User: My target is a CspA-family cold shock protein from Rhodobacterales. How does the starting 75-residue minibinder sit on it?

Target: MLGLVLWFNPEARVGMIWCDDQGPLAFLAPEVDLPHGREALDCGDQITFSVEMRDDVRYVRDVLSVTSAMGATDPREILAGYHSTREAESHLSIVA

Starting design: PREDERIAERALRLVLRRLAANGTDLAAGARRLLRNIDAFGEKQSPEIRRLFFEESPAFRAFVRRLREAADALEN

Modelled complex:
Amino acid sequence: MLGLVLWFNPEARVGMIWCDDQGPLAFLAPEVDLPHGREALDCGDQITFSVEMRDDVRYVRDVLSVTSAMGATDPREILAGYHSTREAESHLSIVA
Amino acid sequence: PREDERIAERALRLVLRRLAANGTDLAAGARRLLRNIDAFGEKQSPEIRRLFFEESPAFRAFVRRLREAADALEN
């Protein structure tokens, strides 16, 4: 199943996944491993995952892949990312 | 508070972009997502509800903005 990370709490390592079928949100619990040694997700990341249903709640079982939100961002989000990227050049500006 | 609002605005833009890309009626899609958020919260343990809804001002701001956007799009 394909979904978008709607929200992620990095301290508790829990996530809320907006599923591509427009159905119930999926819960990502702390014990679910992320691929490639990732320890956290960001809002807007796209994931492929398997789902398990319990008591009418979708649970993420396995996360198969993660794609960064930066690859699907509109121009305004790109400008926000550009703003963050300028921090490397700002090191020289801050010296003053 | 300013950072919370920036995070919320970013999340709102991502949602609206996703809805538009799917060819979905933006108001109907936003309302459906809000219903799914509410249903998710109702079915979670008190601890999980706390982590997402009570202890995250940015998430609360996001939900508020999404609801406001859905209302504006209907009218």

Model: Its helices cover a largely hydrophobic strand surface. Binder Val15, Arg18, Leu19 and Leu33 surround target Trp18, while binder Phe40, Phe52, Phe59 and Phe62 spread over a patch including target Leu6, Trp7, Met16 and Phe27. Binder Asn36 hydrogen-bonds to the target's backbone, and binder Lys43 pairs with target Asp56. All structures and outcomes here are predicted, not measured.

User: Does combining p.Arg13Leu, p.Leu19Val, p.Ile48Ser and p.Phe62Trp impair binding?

Model: Yes, predicted binding is impaired. Binder Leu13 newly reaches target Pro75 and Leu79, and Val19 keeps target Trp18. However, Ser48 almost releases target Phe27, and Trp62 loses target Trp7. Thinner aromatic coverage may be the cost, though no mutation is isolated.

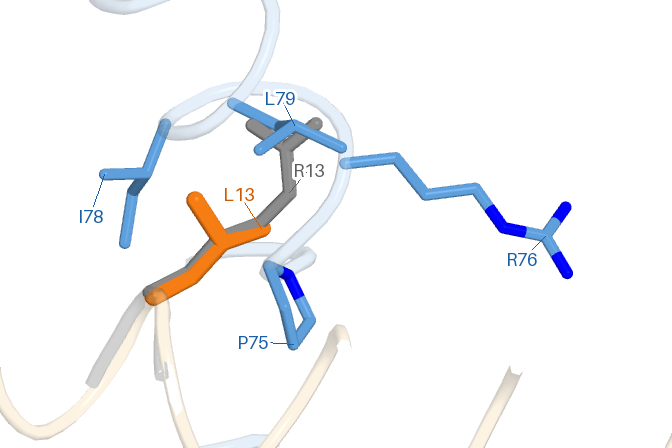
The p.Arg13Leu site, old side chain gray and new orange, with target Pro75 and Leu79 in blue. Here and below, any dashes link polar atoms that lie close in one sampled model; the text counts only contacts that most of the models share.

User: How should a variant with p.Leu14Ser, p.Phe40Trp, p.Ile48Lys and p.Ser56Met rank against the start?

Model: Below it in predicted binding. Binder position 14 trades target Cys43 for Leu4, Trp40 and Lys48 keep their predecessors' partners, and Met56 settles against target Trp7 and Asn9. A charge beside target Phe27 may be unfavorable, but any of the four could be responsible.

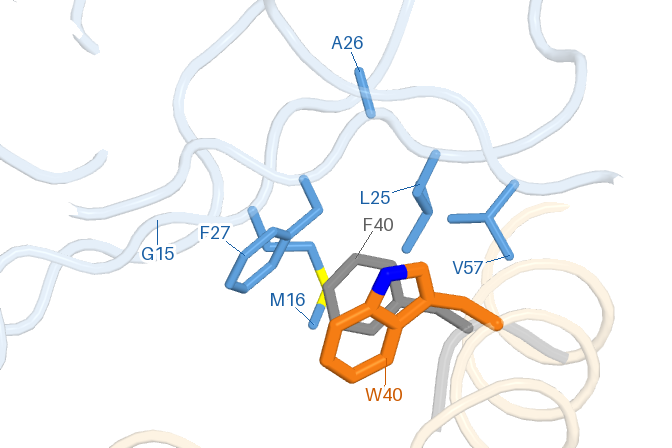
The p.Phe40Trp site with target Met16, Leu25 and Phe27.

User: Is binding preserved with p.Arg35Asp?

Model: Preserved and improved in the prediction, making this the best design so far. Neither side chain holds a steady target contact, so contacts don't explain the gain. Altered charge balance on the binder's second helix is one possibility.

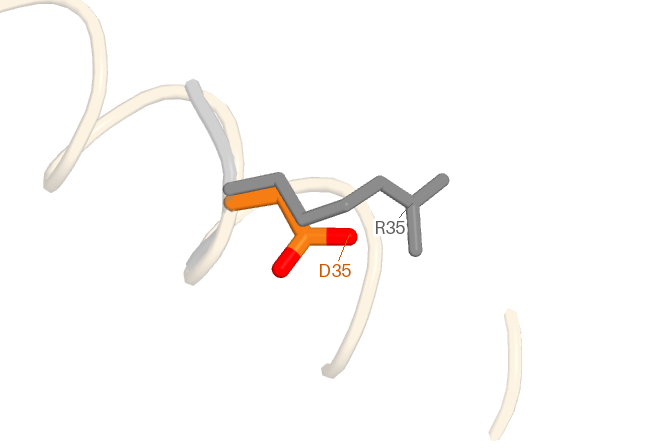
The p.Arg35Asp site, with no target residue near enough to draw.

User: Does adding p.Leu14Glu, p.Leu33Val, p.Ile48Asn and p.Leu51Ile impair binding?

Model: Yes, modelled binding falls sharply. Binder position 14 moves from target Cys43 to Leu4, Gly44 and Ala69, and the shorter Val33 loses target Leu6. Binder Asn48 retains target Phe27, and Ile51 adds target Asn9. Placing polar groups against hydrophobic residues plausibly contributes, since they must shed water to fit.

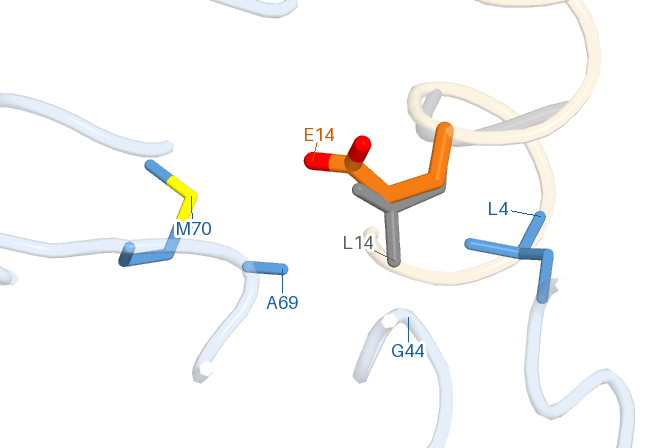
The p.Leu14Glu site with target Leu4, Gly44 and Ala69.

User: Where does p.Leu14Ala rank against the best design so far?

Model: Above it in predicted binding, so it is carried forward with p.Arg35Asp. Alanine touches target Leu4 instead of Cys43. Binder Thr24 gains a hydrogen bond to target Gln22, and Ile48 reaches target Val14, while binder Ile7 and Ala11 leave target Trp7. A small, helix-friendly residue may let the binder settle better.

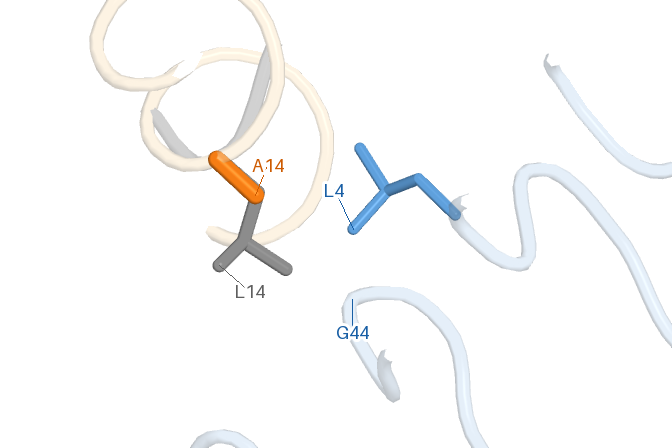
The p.Leu14Ala site with target Leu4 and Gly44.

User: Is binding preserved with p.Arg32Gly?

Model: No, it's predicted to drop. Binder Arg32 lies against target Gln22 and hydrogen-bonds to it; glycine does neither, and the binder shifts position. Glycine's flexibility may also loosen the helix.

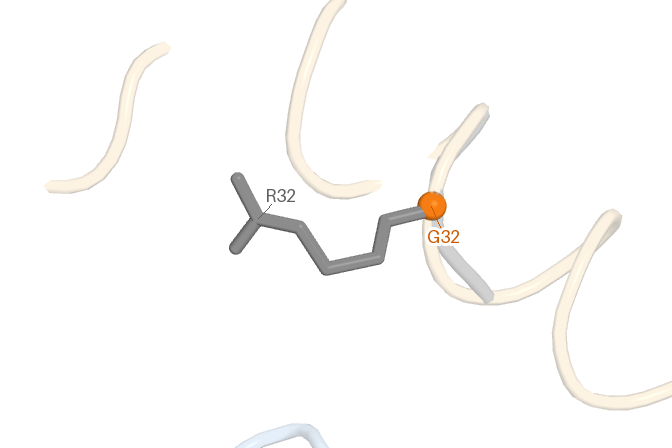
The p.Arg32Gly site, with no target residue within drawing range.

User: Does p.Gln44Met impair binding?

Model: Yes, severely, according to the prediction. Binder Gln44, in a loop, only grazes target Phe27 and Val57, whereas methionine rests on both. Meanwhile binder Ile48 loses target Val14 and Leu51 loses target Trp7, suggesting that the added packing disturbs the neighboring helix.

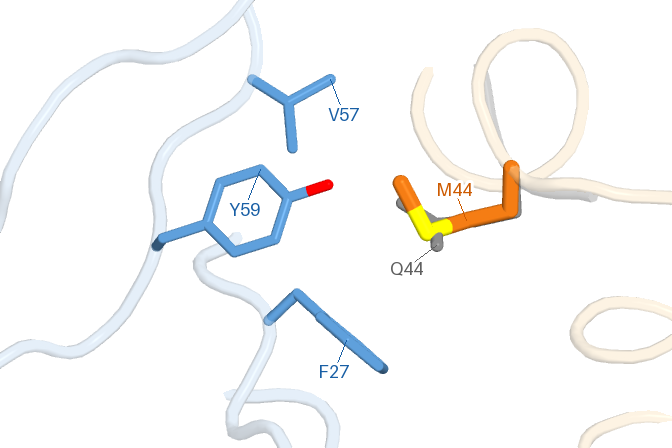
The p.Gln44Met site with target Phe27, Val57 and Tyr59.

User: How should p.Ala11Leu rank?

Model: About level with the best design so far in computed binding, so it isn't adopted in this trial. Alanine skims target Cys43, while leucine engages target Leu4, Leu6 and Cys43. Binder Arg18 loses its salt bridge to target Asp20, perhaps offsetting that packing.

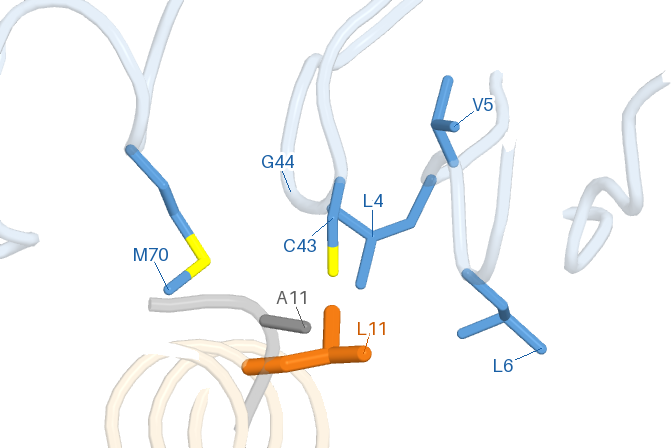
The p.Ala11Leu site with target Leu4, Leu6 and Cys43.

User: Does binding hold up with p.Thr24Val?

Model: No, expected binding is reduced. The binder's loop threonine hydrogen-bonds to target Gln22. Valine is similar in size but lacks the hydroxyl and hardly meets that residue, which suggests the bond matters.

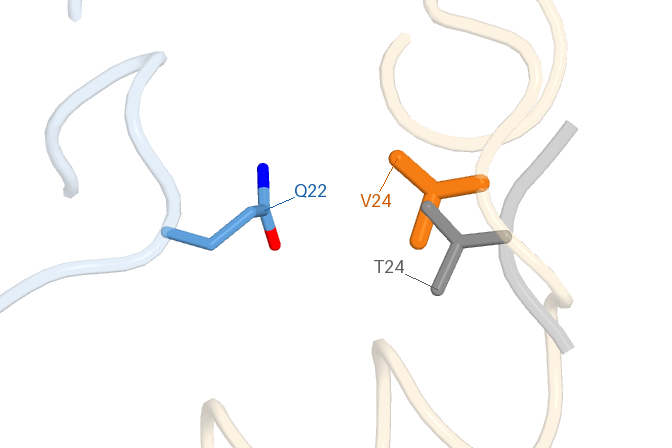
The p.Thr24Val site with target Gln22.

User: Does p.Gln44Arg weaken binding?

Model: Yes, the predicted loss is large. Like methionine, arginine turns a glancing contact with target Phe27 and Val57 into packing, and binder Leu51 again leaves target Trp7. With neutral and charged replacements both faring badly, length may be the problem.

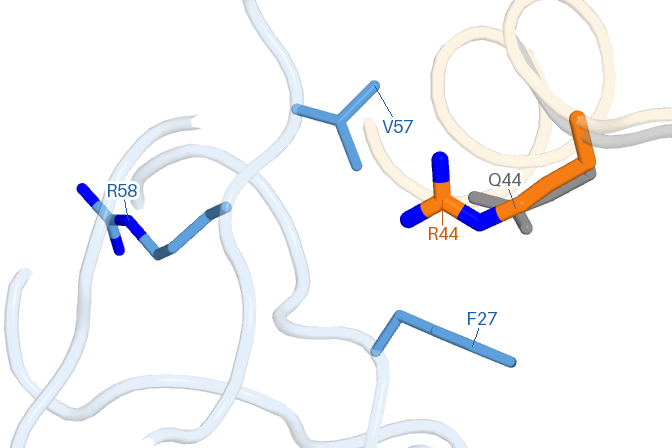
The p.Gln44Arg site with target Phe27, Val57 and Arg58.

User: Where does p.Leu33Tyr rank?

Model: Far below the best design so far in modelled binding. Tyrosine keeps target Trp18 and adds Leu6, but the binder moves, and its Val15 and Arg18 come off that tryptophan. The larger ring probably crowds a closely fitted cluster.

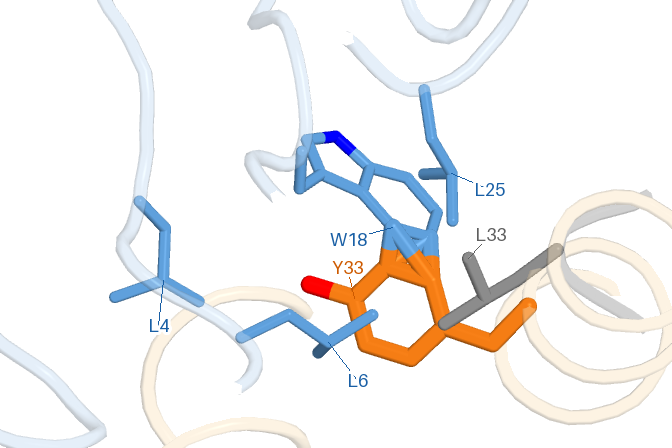
The p.Leu33Tyr site with target Leu6 and Trp18.

User: Is binding preserved with p.Lys43Arg, p.Ile48Leu, p.Leu51Val and p.Phe59Glu together?

Model: No, predicted binding is greatly reduced. Binder Arg43 gains a hydrogen bond to the backbone of target Asp56, but Leu48 loses target Val14, Val51 exchanges target Trp7 for Asn9, and Glu59 loses target Met16. Replacing an aromatic ring with a charge on this hydrophobic patch is a likely contributor, though it isn't tested alone.

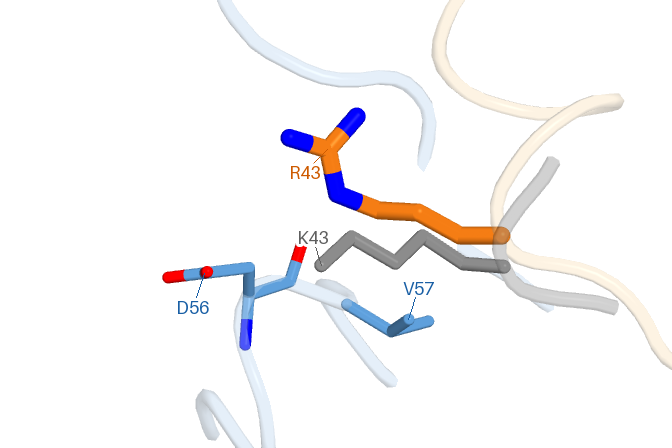
The p.Lys43Arg site with target Asp56 and Val57.

User: Does p.Arg10Ile impair binding?

Model: Yes, computed binding is much weaker. Both side chains merely brush target Cys43, so local contacts don't explain it. Farther away, binder Leu51 loses target Trp7 and Phe52 gains target Val14 and Gly15, hinting at an indirect effect.

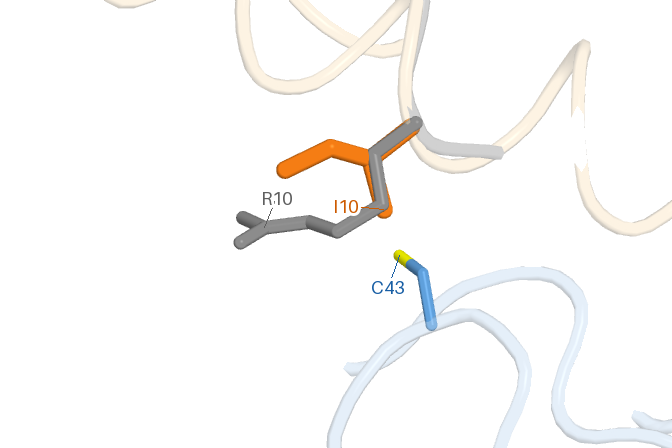
The p.Arg10Ile site with target Cys43.

User: How should the combination of p.Glu9Arg, p.Ala11Leu, p.Asn22Gln and p.Gly41Ala rank?

Model: Above the best design so far in predicted binding, and all four are carried forward. Binder Leu11 reaches target Leu4 and Leu6. Where binder Asn22 scarcely meets target Asp20, the longer glutamine hydrogen-bonds to that residue's backbone and to the target's own Gln22. Binder positions 9 and 41 make no stable target contact before or after, though alanine may steady its helix. Since p.Ala11Leu alone is neutral, the gain appears to need at least one of the others.

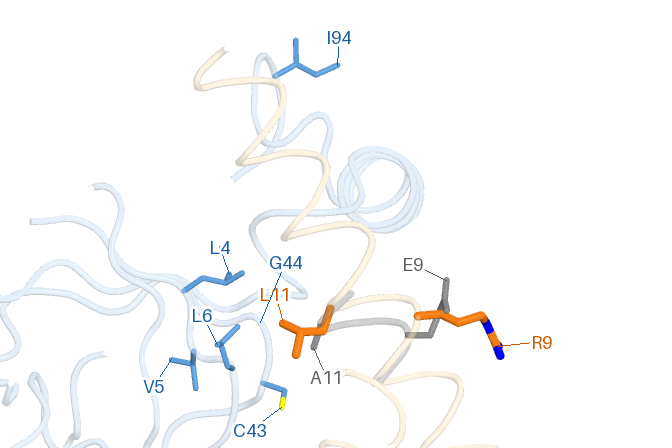
The p.Ala11Leu and p.Glu9Arg sites with target Leu4, Leu6, Cys43 and Ile94.

User: Is binding preserved with p.Arg18Phe?

Model: No, it's predicted to fall steeply. Arginine lies on target Trp18 and hydrogen-bonds to target Gln46. Phenylalanine touches a wider area, including target Leu2, Leu4 and Asp20, but cannot make that bond, and binder Gln22 loses its bond to target Asp20. This partly polar edge seems to need a polar tip.

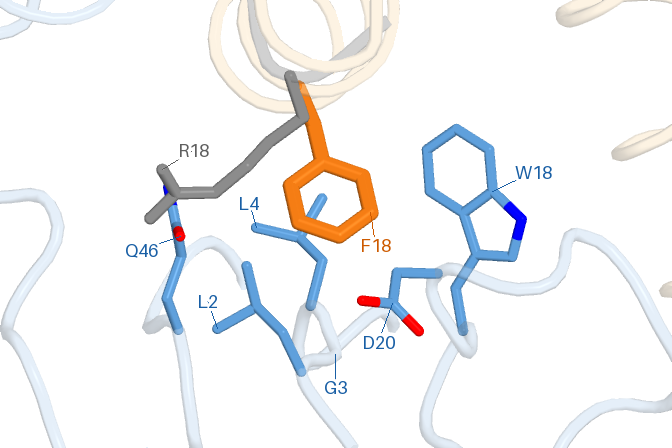
The p.Arg18Phe site with target Leu4, Trp18, Asp20 and Gln46.

User: Does p.Leu11Phe impair binding?

Model: Yes, modelled binding suffers greatly. The ring keeps leucine's contacts with target Leu4 and Leu6 and adds target Cys43 and Gly44, but binder Ile48 loses target Phe27. Extra bulk here may disturb the fit across the interface.

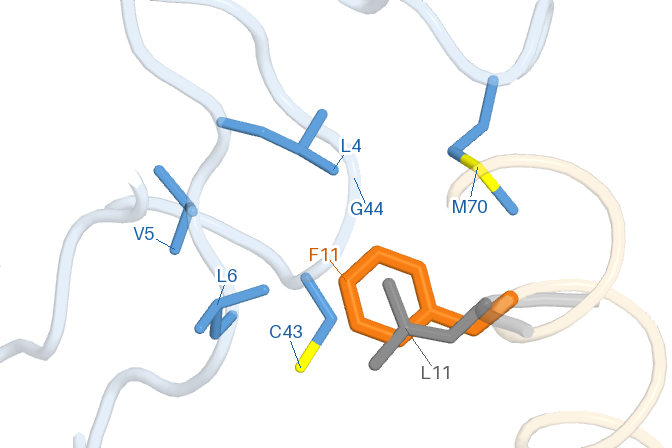
The p.Leu11Phe site with target Leu4, Leu6, Cys43 and Gly44.

User: Which design is best overall?

Model: The one carrying p.Glu9Arg, p.Ala11Leu, p.Leu14Ala, p.Asn22Gln, p.Arg35Asp and p.Gly41Ala. Its predicted binding is far better than the start's, and its interface is modelled confidently.

Final design: PREDERIARRLLRAVLRRLAAQGTDLAAGARRLLDNIDAFAEKQSPEIRRLFFEESPAFRAFVRRLREAADALEN

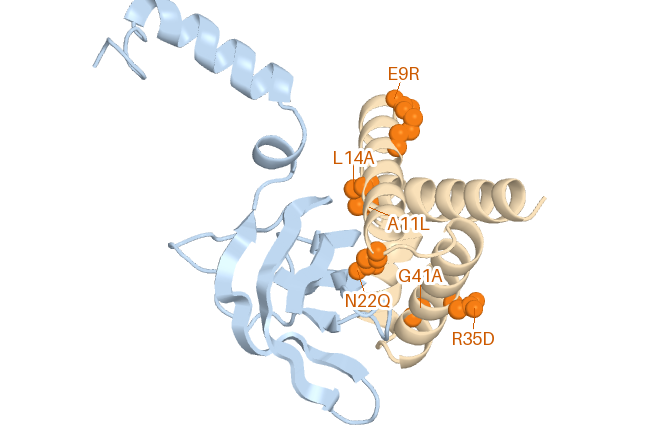
The whole final complex, target pale blue and binder pale orange, with side chains that differ from the start as orange spheres.

User: What does this target want from a binder?

Model: The predictions favor a closely fitted hydrophobic center. Binder Val15, Leu19 and Leu33 cover target Trp18, while binder Phe40, Ile48, Leu51, Phe52, Phe59 and Phe62 cover the patch around target Leu6, Trp7, Met16 and Phe27. Most of those roles are inferred from contacts, without isolated mutations. Near target Leu4, the favored binder has a small alanine at 14 and nothing bulkier than leucine at 11.

Around the rim, they favor hydrogen-bonding side chains: binder Arg18 for target Gln46, and binder Gln22, Thr24, Arg32 and Asn36 for the target loop spanning Asp20 to Gly23. They also prefer binder Asp35 and Arg10, despite little direct contact.

They disfavor aromatic rings at binder positions 11, 18 and 33, longer side chains at 44, removal of the rim's hydrogen bonds and, less certainly, polar substitutions over the hydrophobic patch. Added contact at one position often comes with weaker predicted binding when contacts elsewhere are lost.